Engineer: The target is large ribosomal subunit protein uL23c: MKLLITEKTNKLIKQNQYIFEVDTTLTKKHIKLLLEQFYNIKIERINTLNMVSKKKAIVKFTKPIPIFE

The starting minibinder is: MSEIEEKIILLASFSIFAAKLLAISKNSPRAKRMAKTMREIASEFNEEDLERAKEIIRREFIDEGEEGYRKALKVFTEIVKEVKENQ

Analyst: All structures and binding outcomes here are computed predictions, not laboratory measurements.

Engineer: Which way does binding move with the binder changes Glu6Phe and Lys20Gln?

Analyst: It is predicted to deteriorate, so the starting design remains the incumbent. In helix 1, Glu6 lies against target Thr25 and Leu26 and hydrogen-bonds to Thr27 and His30. The binder docks differently, with nonpolar Phe6 on target Leu33 and Gln20 giving up lysine's contact with target Phe38.

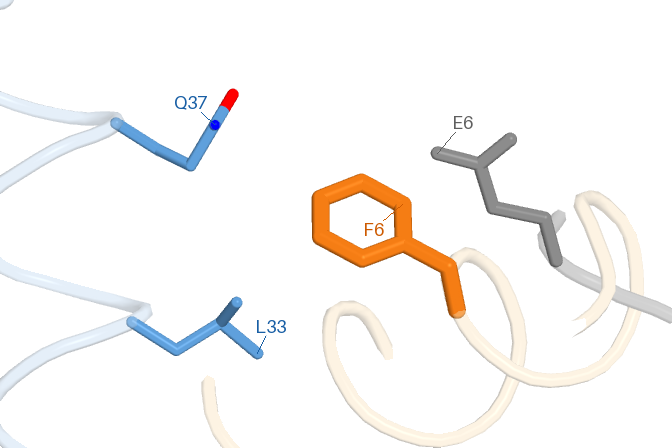
Glu6Phe near target Leu33 and Gln37, with the old side chain gray, the new orange and target residues blue. These views use one predicted model apiece and draw its polar contacts as dashes; some don't hold up in repeat predictions, and the text doesn't count them.

Engineer: Would you expect Arg30Ser and Arg33Glu to help engagement?

Analyst: No, they are expected to hinder it greatly. These helix 2 arginines hydrogen-bond to the target's Phe38 backbone and Asn40, respectively. Ser30 bonds to the target's Gln37 backbone instead, while Glu33 only grazes that residue. Arginine's reach or charge may matter here.

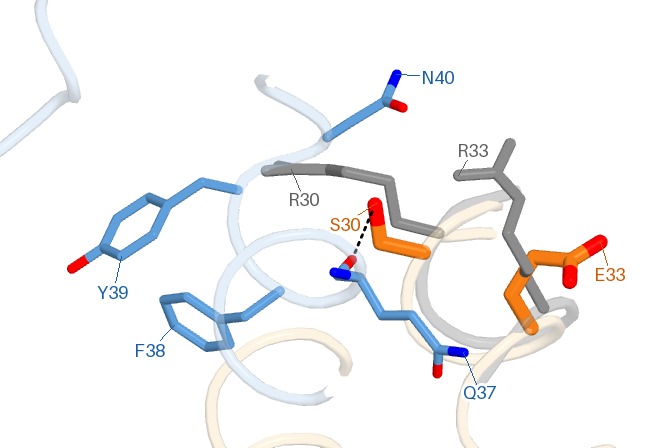
Arg30Ser and Arg33Glu with target Gln37, Phe38 and Asn40.

Engineer: Are Phe17Met and Glu60His likely to make the binder stickier?

Analyst: No, it is modelled as far less sticky. Met17 keeps phenylalanine's contacts with target Met1, Leu34 and Phe38, and position 60 in helix 3 loses only a glancing touch on target Met1. Binder Glu6 also loses some contacts, but the local differences hardly explain the drop.

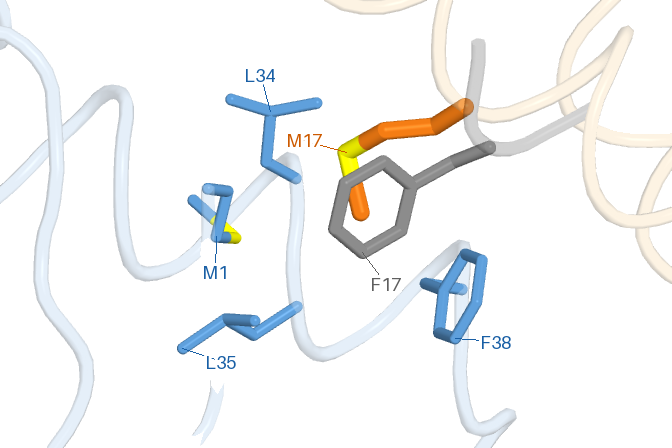
Phe17Met with target Met1, Leu34 and Phe38.

Engineer: What direction does binding take with Asn46Ser and Phe61Tyr?

Analyst: Essentially none is predicted, and the incumbent stays. Neither position, in a loop and helix 3 respectively, holds a lasting target contact before or after.

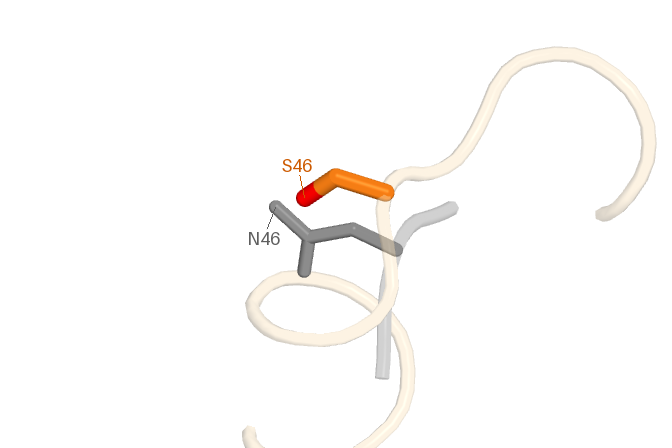
Asn46Ser, with no target residue close enough to draw.

Engineer: Should Glu6Phe with Ile24Val help the binder engage?

Analyst: No, the prediction is much poorer engagement. Position 24 stays off the target, while Phe6 again trades polar contacts for target Leu33. The binder shifts, pulling its Ile9 off target Asp23 and Thr25, and its Leu10 off target Leu26.

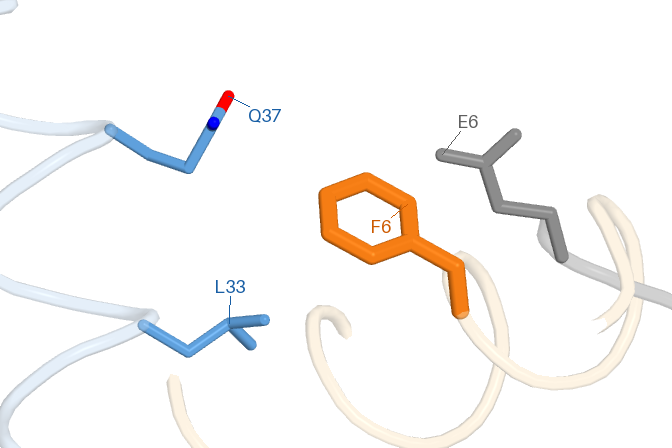
Glu6Phe with target Leu33 and Gln37.

Engineer: Would Arg30Lys and Met34Gln make it stickier?

Analyst: No, far less sticky, by prediction. Gln34 keeps methionine's contacts with target Gln37 and Phe38 and adds a hydrogen bond to Gln37. Lys30 touches Phe38 but loses the backbone bond, and the binder sits differently. Keeping the positive charge appears insufficient in this pairing.

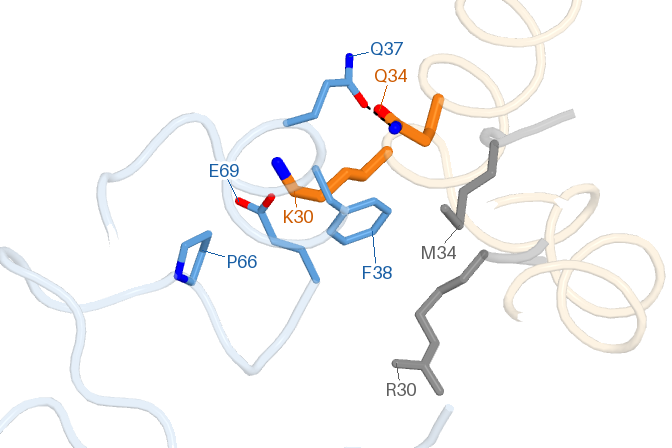
Arg30Lys and Met34Gln with target Gln37 and Phe38.

Engineer: How does binding respond to Arg30Val and Met34Phe?

Analyst: Computed binding deteriorates sharply. Valine's side chain cannot hydrogen-bond to the target's Phe38 backbone, and Phe34 leaves target Gln37 to lie against Met1 and Phe38. The binder shifts, costing its Glu6 contacts too.

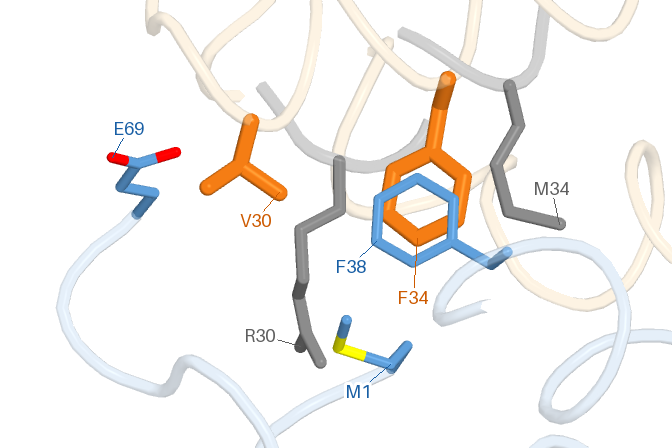
Met34Phe and Arg30Val with target Met1, Phe38 and Glu69.

Engineer: Do you expect Glu6Asp and Arg30Asn to help?

Analyst: No, they are predicted to hinder engagement severely. Both stay polar but are shorter, and may not reach their old partners, including target His30 and Phe38. The binder cannot be placed reliably, so new contacts are unknown.

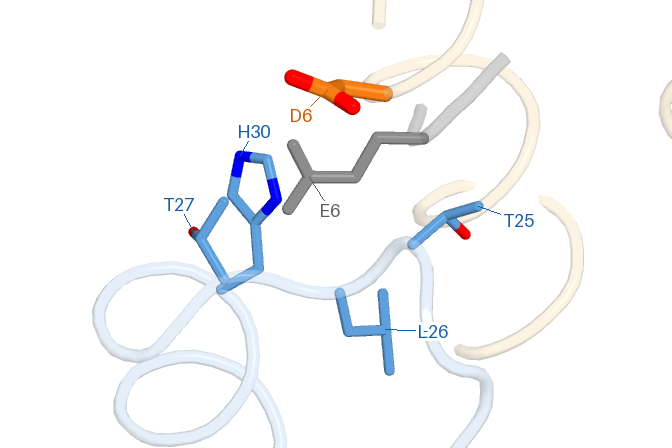
Glu6Asp with target Thr25, Leu26, Thr27 and His30.

Engineer: Is a variant with Leu21Val and Ile24His likely to be stickier?

Analyst: No, the modelled binder is less sticky and docks differently. Leu21 in helix 1 rests on target Phe38, whereas Val21 loses that contact, perhaps because it is shorter. Position 24 has no settled partner as either isoleucine or histidine.

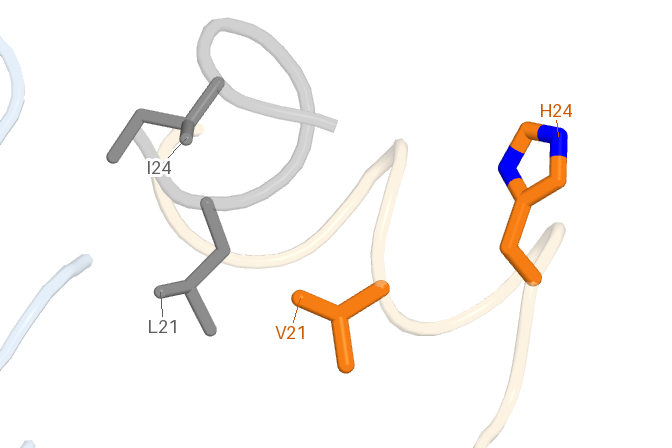
Leu21Val and Ile24His, with no target residue close enough to draw.

Engineer: Which way do Met1Pro and Ile56Lys move binding?

Analyst: Predicted binding improves, and this variant becomes the incumbent. Neither original residue holds a target contact. Now Pro1 at the binder's tip rests on target Thr25, and Lys56 in helix 3 forms a salt bridge with target Asp23. Either the added packing or the charge pairing could be responsible.

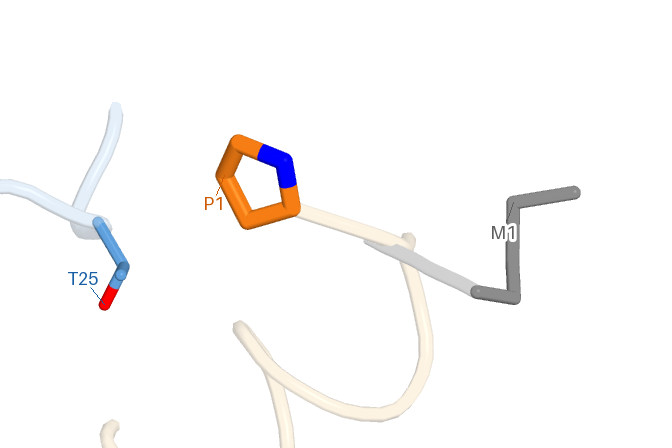
Met1Pro with target Thr25.

Engineer: Would Glu6Asp and Ile9Pro help this new incumbent?

Analyst: No, they are expected to hinder it. Asp6 touches only target Thr27, without glutamate's hydrogen bonds. Ile9 spans target Asp23, Thr25 and Leu26, but Pro9 keeps just Leu26, and binder Pro1 leaves Thr25. Proline may also distort helix 1.

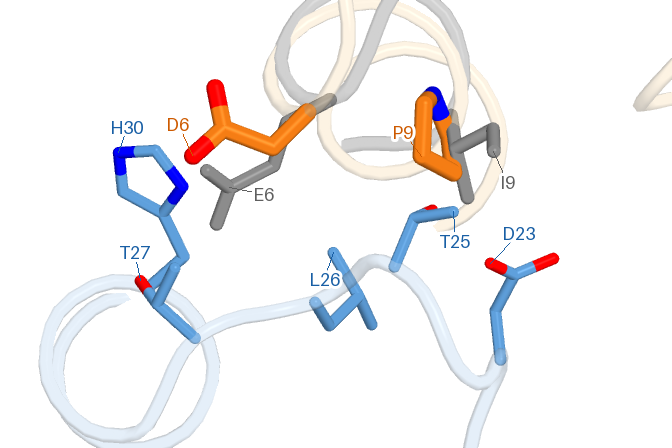
Glu6Asp and Ile9Pro with target Asp23, Thr25, Leu26 and Thr27.

Engineer: Might Glu6Leu and Leu10Ile add stickiness?

Analyst: No, predicted stickiness falls steeply, leaving no trustworthy arrangement to inspect. Leu6 lacks glutamate's polar end, and isoleucine, branching nearer the backbone, may fit poorly where Leu10 meets target Leu26 and His30.

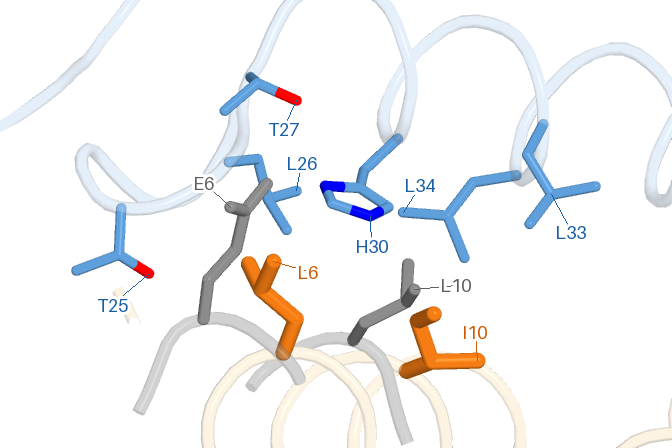
Glu6Leu and Leu10Ile with target Leu26, Thr27 and His30.

Engineer: Where does binding go with Glu6Gln and Ser13Thr?

Analyst: It improves in the prediction, so both changes join the incumbent. Ser13 in helix 1 only brushes target Leu26 and Leu34, while Thr13 sits against target Met1 and Leu34, plausibly helped by its extra methyl group. Gln6 keeps only packing against target His30, so glutamate's hydrogen bonds appear dispensable here. Neither change can be credited alone.

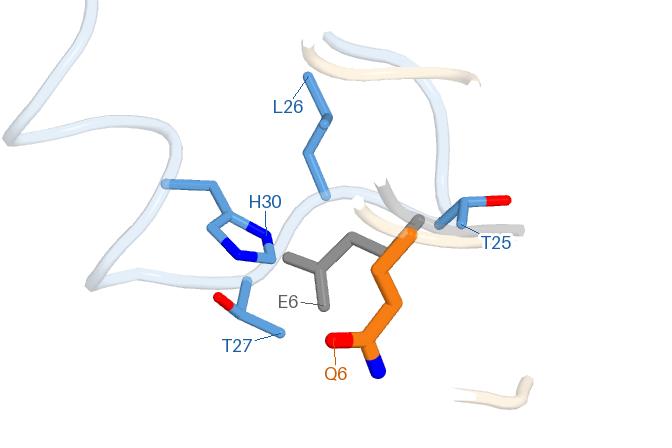
Glu6Gln with target Thr25, Leu26, Thr27 and His30.

Engineer: Should Ile4Arg and Ile24Lys aid engagement?

Analyst: No, modelled engagement seems unaffected, and neither is kept. Both isoleucines lie off the target, as does Arg4. Lys24 gains a salt bridge with target Glu69, without evident benefit to the variant.

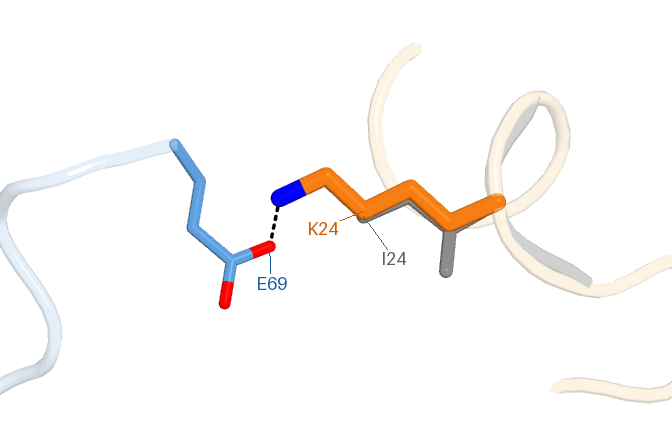
Ile24Lys with target Glu69.

Engineer: Is Phe17Met with Arg70Gln likely to be stickier?

Analyst: No, it is predicted to be about the same, so the incumbent stands. Met17 again preserves contacts with target Met1, Leu34 and Phe38, and position 70 in helix 4 stays off the target. The earlier drop with Phe17Met may therefore reflect Glu60His or the different background.

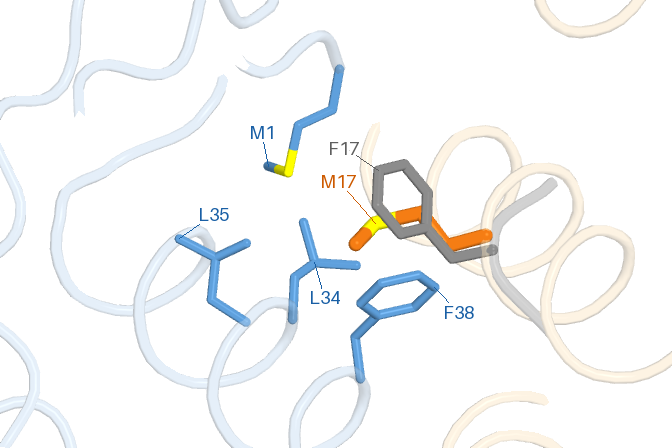
Phe17Met with target Met1, Leu34 and Phe38.

Engineer: How does binding move with Leu10Ala and Phe17Tyr?

Analyst: It is computed to deteriorate greatly, with no dependable docking. Alanine probably leaves a gap beside target Leu26 and His30, while tyrosine may push a hydroxyl into the greasy patch of target Met1, Leu34 and Phe38.

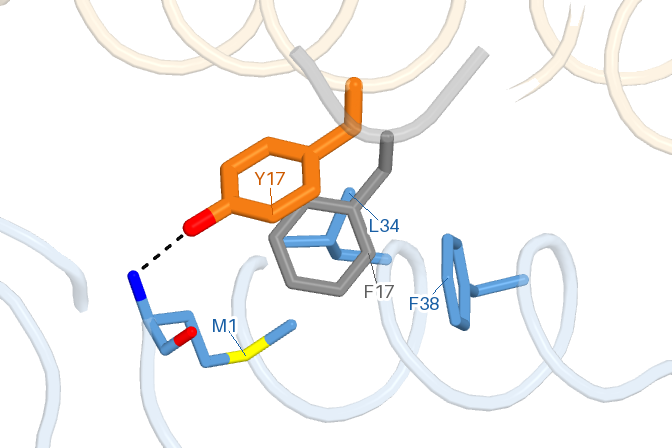
Phe17Tyr with target Met1, Leu34 and Phe38.

Engineer: Would you expect help from Thr13Phe and Arg30Tyr?

Analyst: No, I expect much weaker engagement, and the binder's placement is uncertain. A ring may crowd threonine's space by target Met1 and Leu34, and tyrosine may not reproduce arginine's bond to the target's Phe38 backbone.

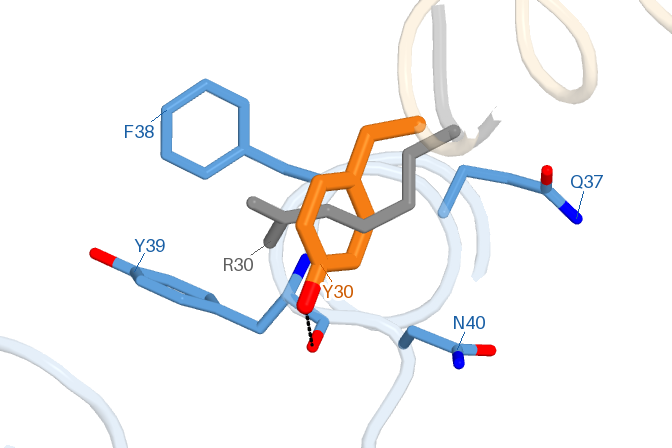
Arg30Tyr with target Gln37, Phe38 and Asn40.

Engineer: Could Ile9His and Leu10Ile make it stickier?

Analyst: No, it is predicted to be far less sticky. Both original residues press on target Leu26, so added polarity and altered branching may spoil that fit. The new arrangement is too uncertain to confirm this.

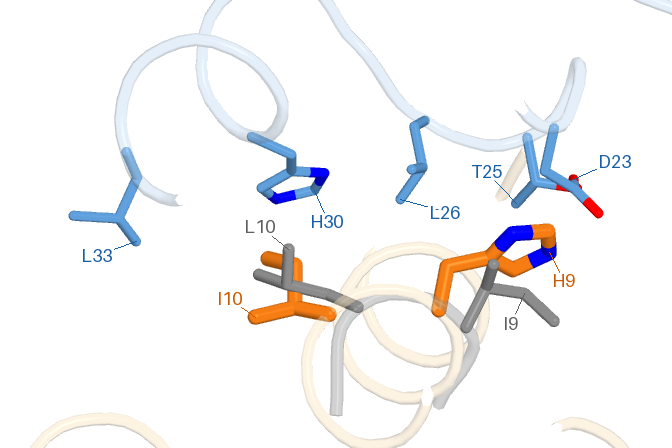
Ile9His and Leu10Ile, laid onto the earlier pose, with target Asp23, Leu26 and His30.

Engineer: Which design is best overall?

Analyst: The incumbent carrying Met1Pro, Glu6Gln, Ser13Thr and Ile56Lys has a confidently modelled interface and far better predicted binding than the start: PSEIEQKIILLATFSIFAAKLLAISKNSPRAKRMAKTMREIASEFNEEDLERAKEKIRREFIDEGEEGYRKALKVFTEIVKEVKENQ

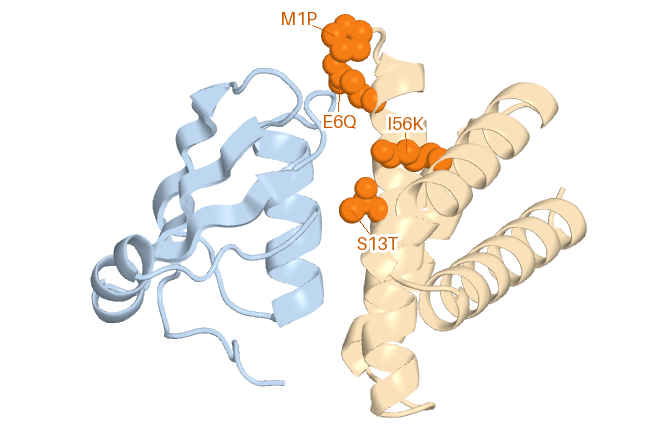
The final complex, with the target pale blue, the binder pale orange and changed side chains as orange spheres.

Engineer: What does this target want from a binder?

Analyst: The predictions favor a hydrophobic face on binder helix 1: Ile9 and Leu10 on target Leu26, Phe14 on target Leu33 and Leu34, and Phe17 and Leu21 on target Phe38. Methionine can be tolerated at 17. Small threonine seems to suit position 13, and a long polar side chain suits position 6, beside target His30.

On helix 2, they favor Arg30 bonding to the target's Phe38 backbone, with binder Arg33, Met34 and Thr37 around target Gln37. Binder Pro1 and Lys56 extend the interface to target Thr25 and Asp23.

They disfavor variants that replace Arg30 or Leu10, shorten Leu21, or put aspartate or a hydrophobic residue at 6, proline or histidine at 9, or a bulky ring at 13. Because the changes come in pairs, each single-position preference remains an inference.